# Antibody Fv design against a Hyphomicrobiales restriction endonuclease

The starting design is an antibody Fv bound, in the model, to a restriction endonuclease from Hyphomicrobiales, possibly a single domain of the enzyme. All structures and binding effects here are computed, and none has been tested experimentally.

Target sequence: MATEAPPISVDSQFTFEFFGRDALALSDTQNSLQKLVPSIGLLQKVQHRLIQLDDLSWRDFEVLIAEMLEADGYSVELMRGTKDDGVDVVAVKDFGVMGLMKSIWQAKKNHIDRKVGLSTVRELADTRLELKASKAFIVTTSFLTHGALQRVERDKFLLGKVDRDDLDKWIDRTLRSDI

Starting Fv: VH: EVQLVQSGAEVKKPGASVKVSCKASGYTFTDYIIYWVRQAPGQGLEWIGEIDPKDGYTNFNEKFKSRATLTVDTSTSTAYLELSSLRSEDTAVYYCARQGGLEYWGQGTLVTVSS VL: DIQMTQSPSSLSASVGDRVTITCKASQNVNIVLAWFQQKPGKAPKGLIRSATTLQSGVPSRFSGSGSGTDFTLTISSLQPEDFATYYCQQSYGFPYTFGQGTKVEIK

Structure prediction before any mutation:
Amino acid sequence: MATEAPPISVDSQFTFEFFGRDALALSDTQNSLQKLVPSIGLLQKVQHRLIQLDDLSWRDFEVLIAEMLEADGYSVELMRGTKDDGVDVVAVKDFGVMGLMKSIWQAKKNHIDRKVGLSTVRELADTRLELKASKAFIVTTSFLTHGALQRVERDKFLLGKVDRDDLDKWIDRTLRSDI
Amino acid sequence: EVQLVQSGAEVKKPGASVKVSCKASGYTFTDYIIYWVRQAPGQGLEWIGEIDPKDGYTNFNEKFKSRATLTVDTSTSTAYLELSSLRSEDTAVYYCARQGGLEYWGQGTLVTVSS
Amino acid sequence: DIQMTQSPSSLSASVGDRVTITCKASQNVNIVLAWFQQKPGKAPKGLIRSATTLQSGVPSRFSGSGSGTDFTLTISSLQPEDFATYYCQQSYGFPYTFGQGTKVEIK
Repeated sequence: MATEAPPISVDSQFTFEFFGRDALALSDTQNSLQKLVPSIGLLQKVQHRLIQLDDLSWRDFEVLIAEMLEADGYSVELMRGTKDDGVDVVAVKDFGVMGLMKSIWQAKKNHIDRKVGLSTVRELADTRLELKASKAFIVTTSFLTHGALQRVERDKFLLGKVDRDDLDKWIDRTLRSDI
Repeated sequence: EVQLVQSGAEVKKPGASVKVSCKASGYTFTDYIIYWVRQAPGQGLEWIGEIDPKDGYTNFNEKFKSRATLTVDTSTSTAYLELSSLRSEDTAVYYCARQGGLEYWGQGTLVTVSS
Repeated sequence: DIQMTQSPSSLSASVGDRVTITCKASQNVNIVLAWFQQKPGKAPKGLIRSATTLQSGVPSRFSGSGSGTDFTLTISSLQPEDFATYYCQQSYGFPYTFGQGTKVEIK
């Protein structure tokens, strides 16, 4: 069978979590994760100016992020019922001999002048460790404060950011390459 | 309703320090960064710095970094600006303002520095 | 530092006139630009956020446009209560900076 290794604790300190259709069904179905099927439709609507990025609902913003991550070759799960500092998207990619890489994504849909502060980044760093993710990302329709950016750069192999400038580039790249 | 109420006018001599308070109400104090801005008589607006009440993180315009201190007291929802080594050119109205809702400014605190 | 340059520095106009104030950034600030109104002896009041978004309670005769480096505040039909100094402010790049101001006088 596809998951012939026994279900292992995804909380092992030296083991990346297995995050695929079959592995997740066996080990993680009891957790707070809920699967949603991303749709390319939101990405196309934003590209064609039918919807402005700022007009998206919080939920549609999460779906947009999931669509772009799927287009980049990740297996993606949307989270539900998280706290303010919780994980909104989980993305896993198989890098062959490098193994499975789990990333967690926290979405902050803010007014462009409401920047994401240092405390949010610190909470995400703690959550990455708790969930044993390979890397954790803040994605926002705004920007990070100077201190938040410094914190992300300090731990750049474990933390990342996607701000408003990055989002515009990411959307353009995703649509140009294969969708 | 969001309000920012500042302490009263101050008169100081050169070399002294001043501490201006900014009491916030009508919202969750720790959810928003507080800006400090000043305006010398007949002049434009100048950003001094910011403080995040959630964790005390501060960031300053380099012009003020050596003389300005920003603090908060979350139990009273109050932000403070302290400016030391005052000079006559520090005479200005000092404002606090809330990030992300740019219509929420304190009423201003006049600080006059004279011998 | 990102410099914000407003034009004109001052103007006089009649009630009912269309007034246009421009703000130019020395480098890209995306749409992270706000417009403020300040009357003598009062704190500044935010009019526009994110270049184009009208703040609650601000009359619809005020509008903002632009992105990147070139921004405009427009008052479609000037009213006597619009006598004030107007400032743009960028909060895209550190340190945050204001334009030098535009004084609007009513004839």

Numbering is sequential along each chain. Antibody residues carry the label VH or VL, and unlabeled residues belong to the target.

The Fv straddles two target loops and their neighboring helices. In CDR-H1, VH Asp31 and Tyr32 meet the target's Arg114, while CDR-H2 reaches Leu118, Ser119, Arg122, His146 and Gly147. CDR-L1 rests on Ile112 and Phe143, and VL Arg49 forms a salt bridge with Asp113. CDR-L3 hydrogen-bonds through its backbone to Lys115, and both VL Asn30 and VL Tyr92 hydrogen-bond to Asp165.

Each variant is compared with the template, the best design up to that point.

## 1. VL Y92K

VL Tyr92 packs against Phe143 and Asp165, hydrogen-bonds to Asp165 and binds Lys115 through its backbone. Lysine leaves predicted binding about level, so the template stays. It keeps the backbone bond and the Phe143 contact and forms a salt bridge with Asp165, although VL Val32 loses touch with Asp113. Its aliphatic stem and charged tip seem to substitute for the ring and hydroxyl.

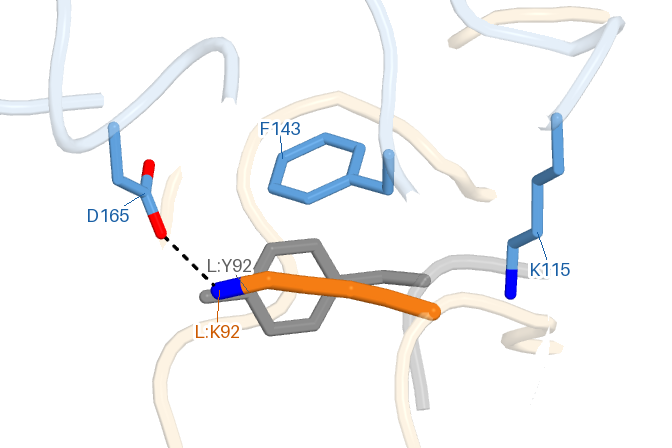
VL Y92K beside the target's Lys115, Phe143 and Asp165, with the old side chain gray, the new one orange and target residues blue. Here and below, any dashes link polar atoms that lie close in one sampled model; a bond that most other predictions lack is treated as absent in the text.

## 2. VL V32D

VL Val32 lies against Ile112, Asp113 and Phe143. Aspartate here is expected to hurt badly, and the model cannot place the variant reliably. A carboxylate would probably be poorly solvated between two hydrophobic side chains and repelled by Asp113.

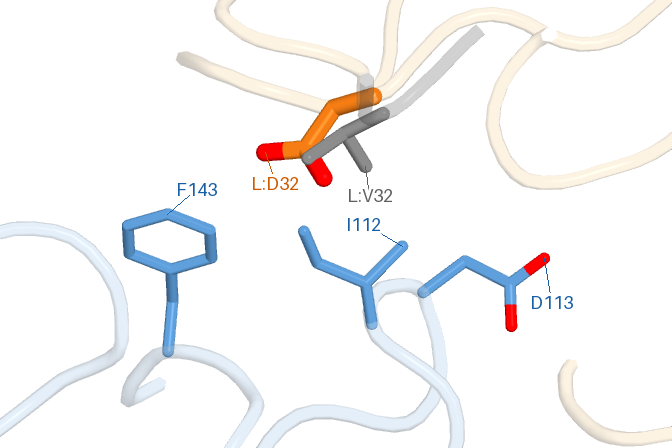
VL V32D laid onto the template's pose, with the target's Ile112, Asp113 and Phe143.

## 3. VH K54E with VL I31K/Y96W

VH Lys54 contacts Ser119, VL Ile31 contacts Ile112, and VL Tyr96 grazes Lys115. With all three replaced, the Fv is far less likely to bind, by the model, and has no dependable pose. The charge reversal, the lost hydrophobic side chain and the larger ring are all possible causes.

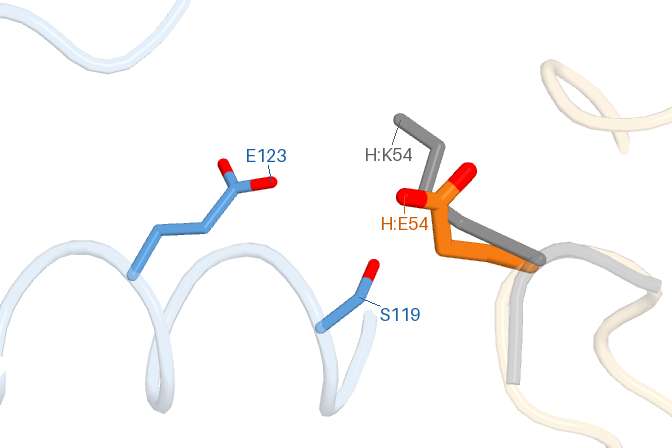
VH K54E laid onto the template's pose, near the target's Ser119 and Glu123.

## 4. VH K54E/Q99D with VL I31K

The replacements at VH Lys54 and VL Ile31 now accompany one at VH Gln99, which lightly touches Asp113 and Lys115. This combination is computed to be strongly unfavorable, again without a settled binding mode. A new acid near Asp113 is suspect, but so is the pair shared with variant 3.

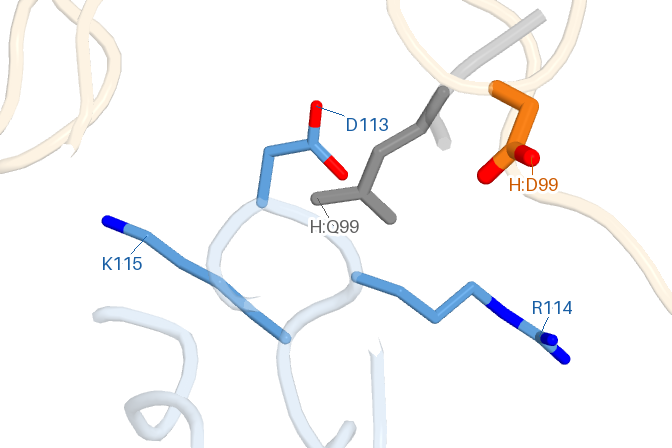
VH Q99D laid onto the template's pose, with the target's Asp113, Arg114 and Lys115.

## 5. VL S91G

VL Ser91 hydrogen-bonds to Lys115 through its backbone. Glycine is predicted to diminish binding sharply and leaves the pose uncertain. Since glycine could make the same bond, the contacts do not explain this. Added flexibility may unsettle CDR-L3.

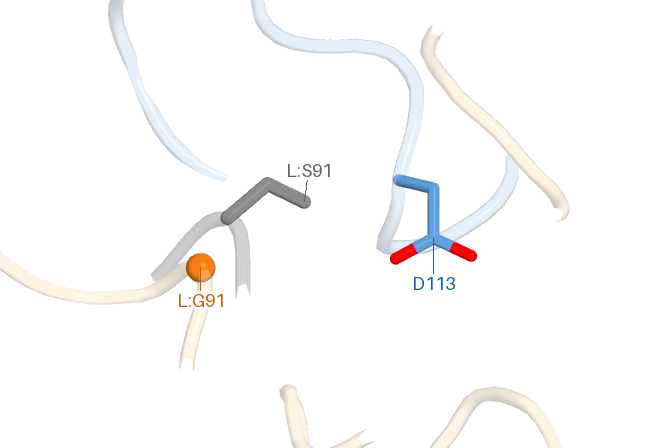
VL S91G near the target's Asp113.

## 6. VL N30D/V32I/S91F

VL Asn30 rests on Phe143 and hydrogen-bonds to Asp165, VL Val32 sits against Ile112, Asp113 and Phe143, and VL Ser91 binds Lys115. Replacing them together is expected to hurt greatly, and no reliable complex emerges. Repulsion between VL Asp30 and Asp165, or crowding by the two larger side chains, could be responsible.

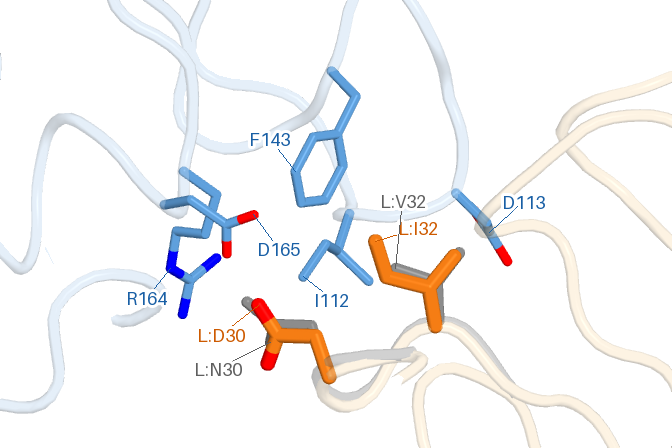
VL N30D/V32I laid onto the template's pose, with the target's Ile112, Asp113, Phe143, Arg164 and Asp165.

## 7. VL N30R

Here only VL Asn30, the partner of Phe143 and Asp165, changes. The arginine variant is much less likely to bind, by the model, which finds no convincing placement. Although arginine could pair with Asp165, it may be too long, and Arg164 is nearby. A compact neutral amide appears to suit this mixed-charge patch.

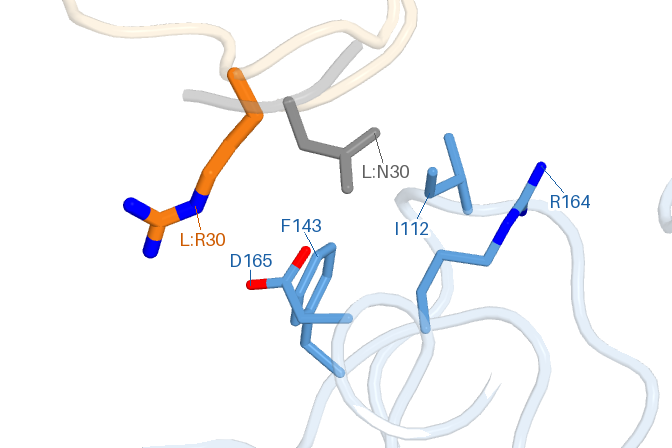
VL N30R with the target's Ile112, Phe143, Arg164 and Asp165.

## 8. VL S50R

VL Ser50, in CDR-L2, just brushes Ile112 and Asp113. The replacement is computed to be highly unfavorable, with the docking left unresolved. There may be too little room for arginine, whatever the attraction of Asp113.

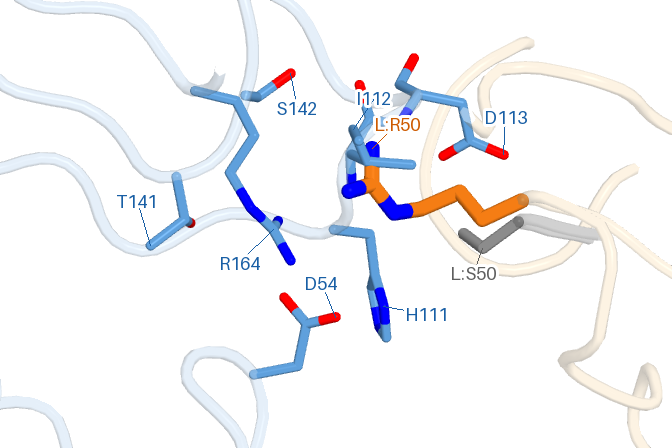
VL S50R laid onto the template's pose, with target residues including His111, Ile112, Asp113 and Arg164.

## 9. VH G56D

VH Gly56, in CDR-H2, has no persistent contact with the target. Aspartate is predicted to boost binding, and this variant becomes the template. The new residue makes no lasting contact either, but neighboring VH Tyr57 gains Thr145 and gives up Leu118. The benefit may come indirectly, through loop shape or overall charge.

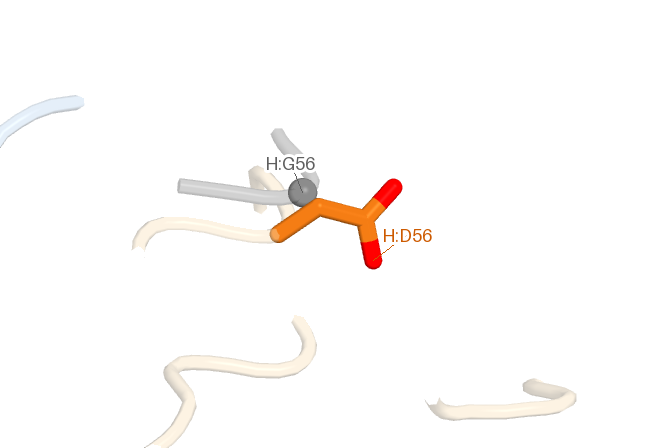
VH G56D, with no target residue close enough to be drawn.

## 10. VH I33L/Y57D/Q99D

VH Tyr57 now packs against Thr145 and Gly147, while VH Ile33 skims Thr145 and VH Gln99 skims Asp113. The triple replacement is predicted to diminish binding severely and yields no trustworthy pose. It shares Q99D with variant 4, but also removes an aromatic contact and reshapes VH position 33, so the cause is unresolved.

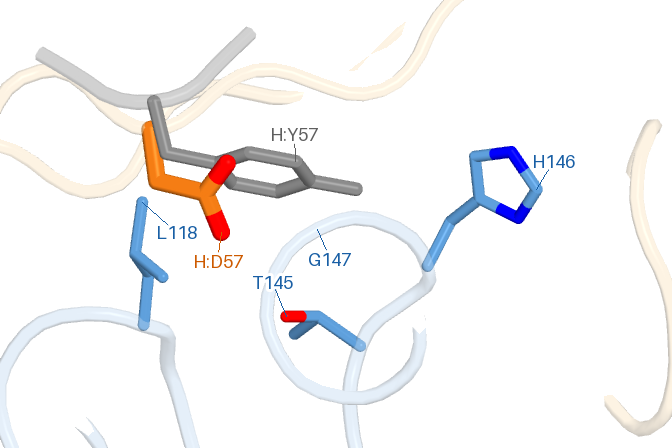
VH Y57D laid onto the template's pose, with the target's Leu118, Thr145, His146 and Gly147.

## 11. VH Q99D

This variant changes only VH Gln99, the CDR-H3 residue at the edge of Asp113. On its own, the replacement is expected to hurt greatly, and the Fv loses its defined position. Repulsion between the two aspartates is the likely reason. Q99D could therefore suffice to explain variants 4 and 10.

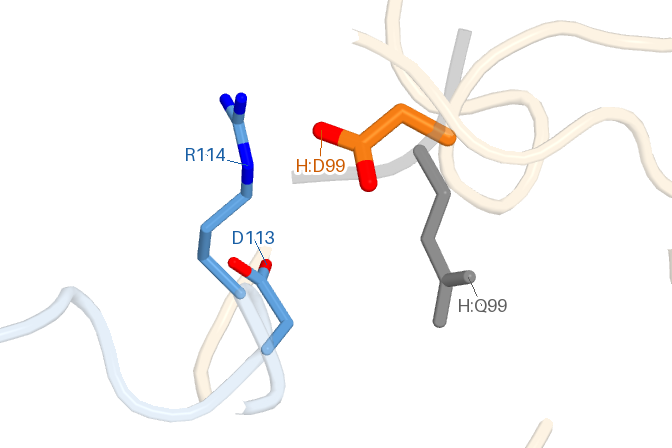
VH Q99D near the target's Asp113 and Arg114.

## 12. VH Y57D/E103D with VL T53S

VH Tyr57 contacts Thr145 and Gly147, whereas VH Glu103 and VL Thr53 have no steady target partners. The set is computed to be favorable, and all three replacements enter the template. VH Asp57 lies against Leu118, and VH Asn59 gains a hydrogen bond to the Gly147 backbone, perhaps because the smaller neighbor allows a closer approach. No single replacement can take the credit, but the ring is evidently dispensable in this setting.

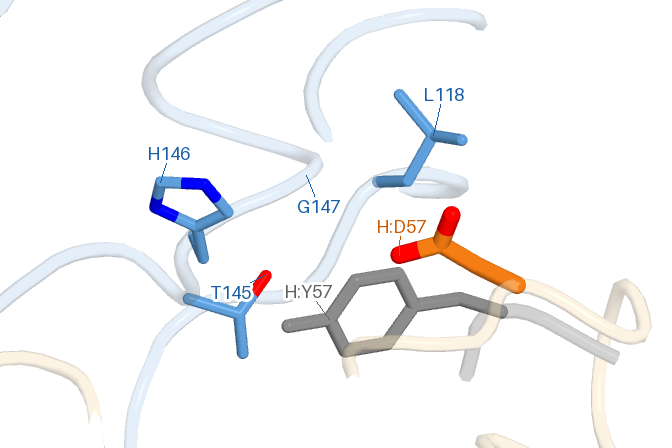
VH Y57D with the target's Leu118, Thr145, His146 and Gly147.

## 13. VL Y92F

VL Tyr92 still contacts Lys115, Phe143 and Asp165, and this replacement removes only its hydroxyl. By the model, the result is far less likely to bind. Phenylalanine keeps the Lys115 backbone bond and the Phe143 packing but loses Asp165 altogether. Taken with the tolerated lysine of variant 1, this suggests that a polar partner for Asp165 matters more than an aromatic ring.

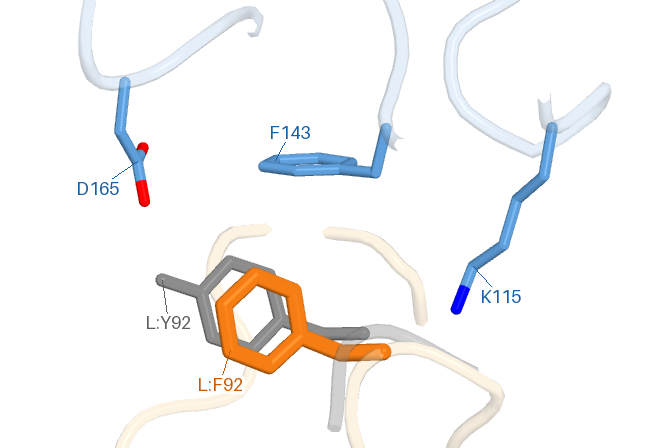
VL Y92F with the target's Lys115, Phe143 and Asp165.

## 14. VL P95T

VL Pro95, in CDR-L3, makes no sustained target contact. Threonine is expected to help and is carried into the template. It also stays off the target, but VL Gly93 gains a backbone hydrogen bond to Lys115 and VL Phe94 gains packing against Thr145. Two hydrogen bonds disappear, from VH Asn59 to Gly147 and from VL Tyr96 to Lys115. Removing proline's constraint probably lets the loop settle more favorably.

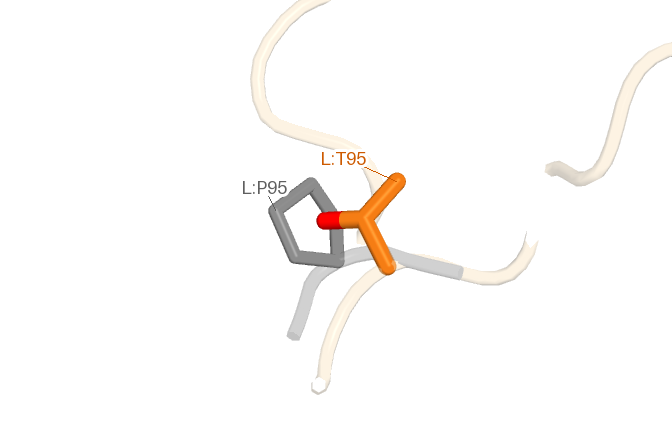
VL P95T, with no target residue within drawing range.

## 15. VL G93A

VL Gly93 binds Lys115 through its backbone. Alanine is computed to be roughly neutral, and the template keeps glycine. The bond survives, so the position seems to have room for a methyl group without profiting from it.

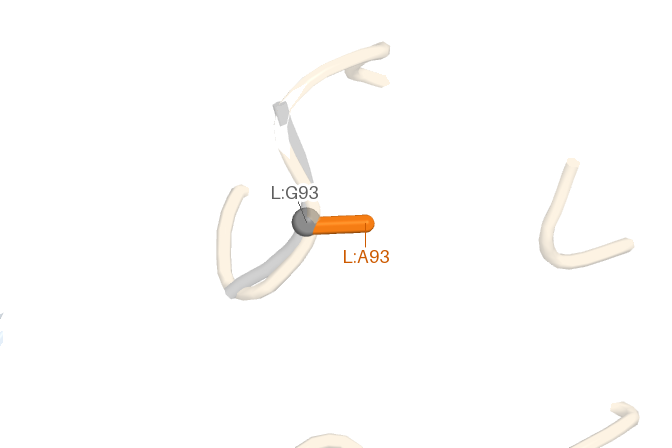
VL G93A, with no target residue near enough to show.

## 16. VL R49K/G93I/F94R

VL Arg49 packs against His111 and Asp113 and forms a salt bridge with the latter. VL Gly93 binds Lys115, and VL Phe94 covers Thr145, His146 and Leu149. Together, the replacements are predicted to diminish binding greatly. VL Lys49 keeps the salt bridge but not the packing, VL Ile93 and Arg94 hold no steady contacts, and VL Val32 loses Asp113. The disengaged CDR-L3 tip is a plausible cause, though the three effects cannot be separated.

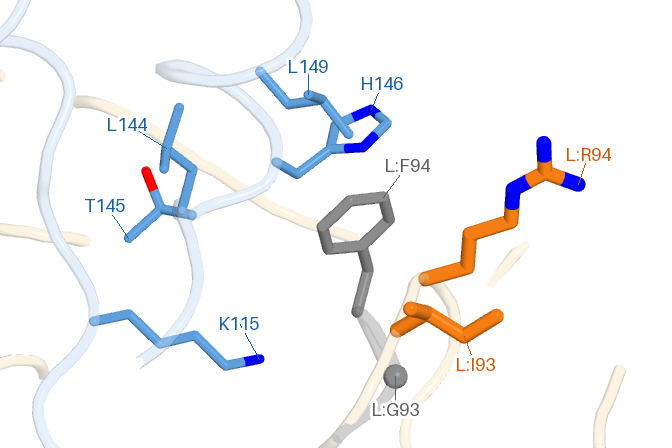
VL G93I/F94R with the target's Lys115, Leu144, Thr145, His146 and Leu149.

## 17. VL I31K

VL Ile31 rests against Ile112. Lysine makes little difference to predicted binding, so the template is unchanged. It only grazes Ile112, suggesting that this packing contributes little. Although the template has since changed, the result shifts suspicion in variant 3 toward VH K54E or VL Y96W, neither of which is tested alone.

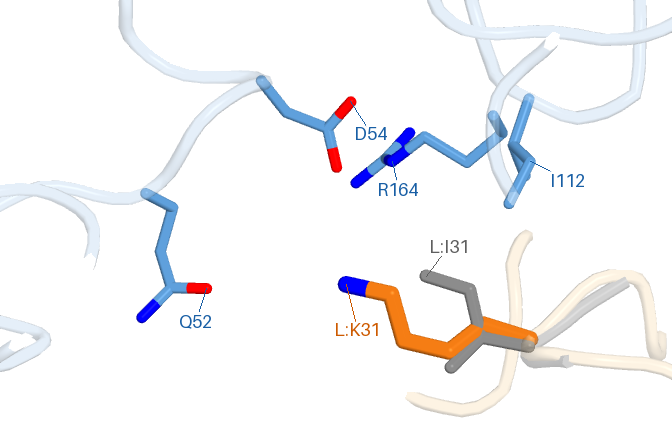
VL I31K with the target's Gln52, Asp54, Ile112 and Arg164.

## The final design and what the target wants

The best design is variant 14, carrying VH G56D/Y57D/E103D and VL T53S/P95T. It is predicted to bind far better than the starting Fv, and its interface is modeled with confidence.

Final Fv: VH: EVQLVQSGAEVKKPGASVKVSCKASGYTFTDYIIYWVRQAPGQGLEWIGEIDPKDDDTNFNEKFKSRATLTVDTSTSTAYLELSSLRSEDTAVYYCARQGGLDYWGQGTLVTVSS VL: DIQMTQSPSSLSASVGDRVTITCKASQNVNIVLAWFQQKPGKAPKGLIRSATSLQSGVPSRFSGSGSGTDFTLTISSLQPEDFATYYCQQSYGFTYTFGQGTKVEIK

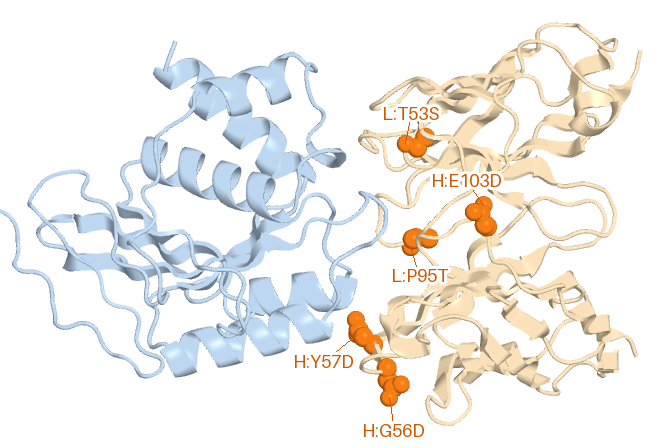
The final complex, with the target pale blue, the Fv pale orange and side chains that differ from the start as orange spheres.

The predictions favor preserving the VL contacts around the target's Ile112, Lys115, Phe143 and Asp165. That means a small hydrophobic side chain at VL 32, a compact neutral amide at VL 30, and a side chain at VL 92 that both packs on Phe143 and bonds to Asp165, as tyrosine and lysine do. The backbone of VL 91 to 93 holds Lys115, with serine preferred at 91 and glycine or alanine accepted at 93. VL Arg49 against Asp113 and VL Phe94 against Thr145, His146 and Leu149 are worth keeping, although the evidence comes from a combined change. VL 31 is more forgiving.

In VH, the final model retains Asp31 and Tyr32 against the target's Arg114, and Lys54 and Asp55 against its Ser119. VH Asp57 meets Leu118, and VH Asn59 bonds to His146. The two modeled gains traceable to single replacements, VH G56D and VL P95T, lie next to contact residues and appear to act indirectly.

The predictions argue against acids near the target's Asp113, at VL 32 or VH 99, and against arginine at VL 30 or 50, even with an acidic partner nearby. They also disfavor glycine at VL 91 and a VL 92 side chain that offers Asp165 no polar partner.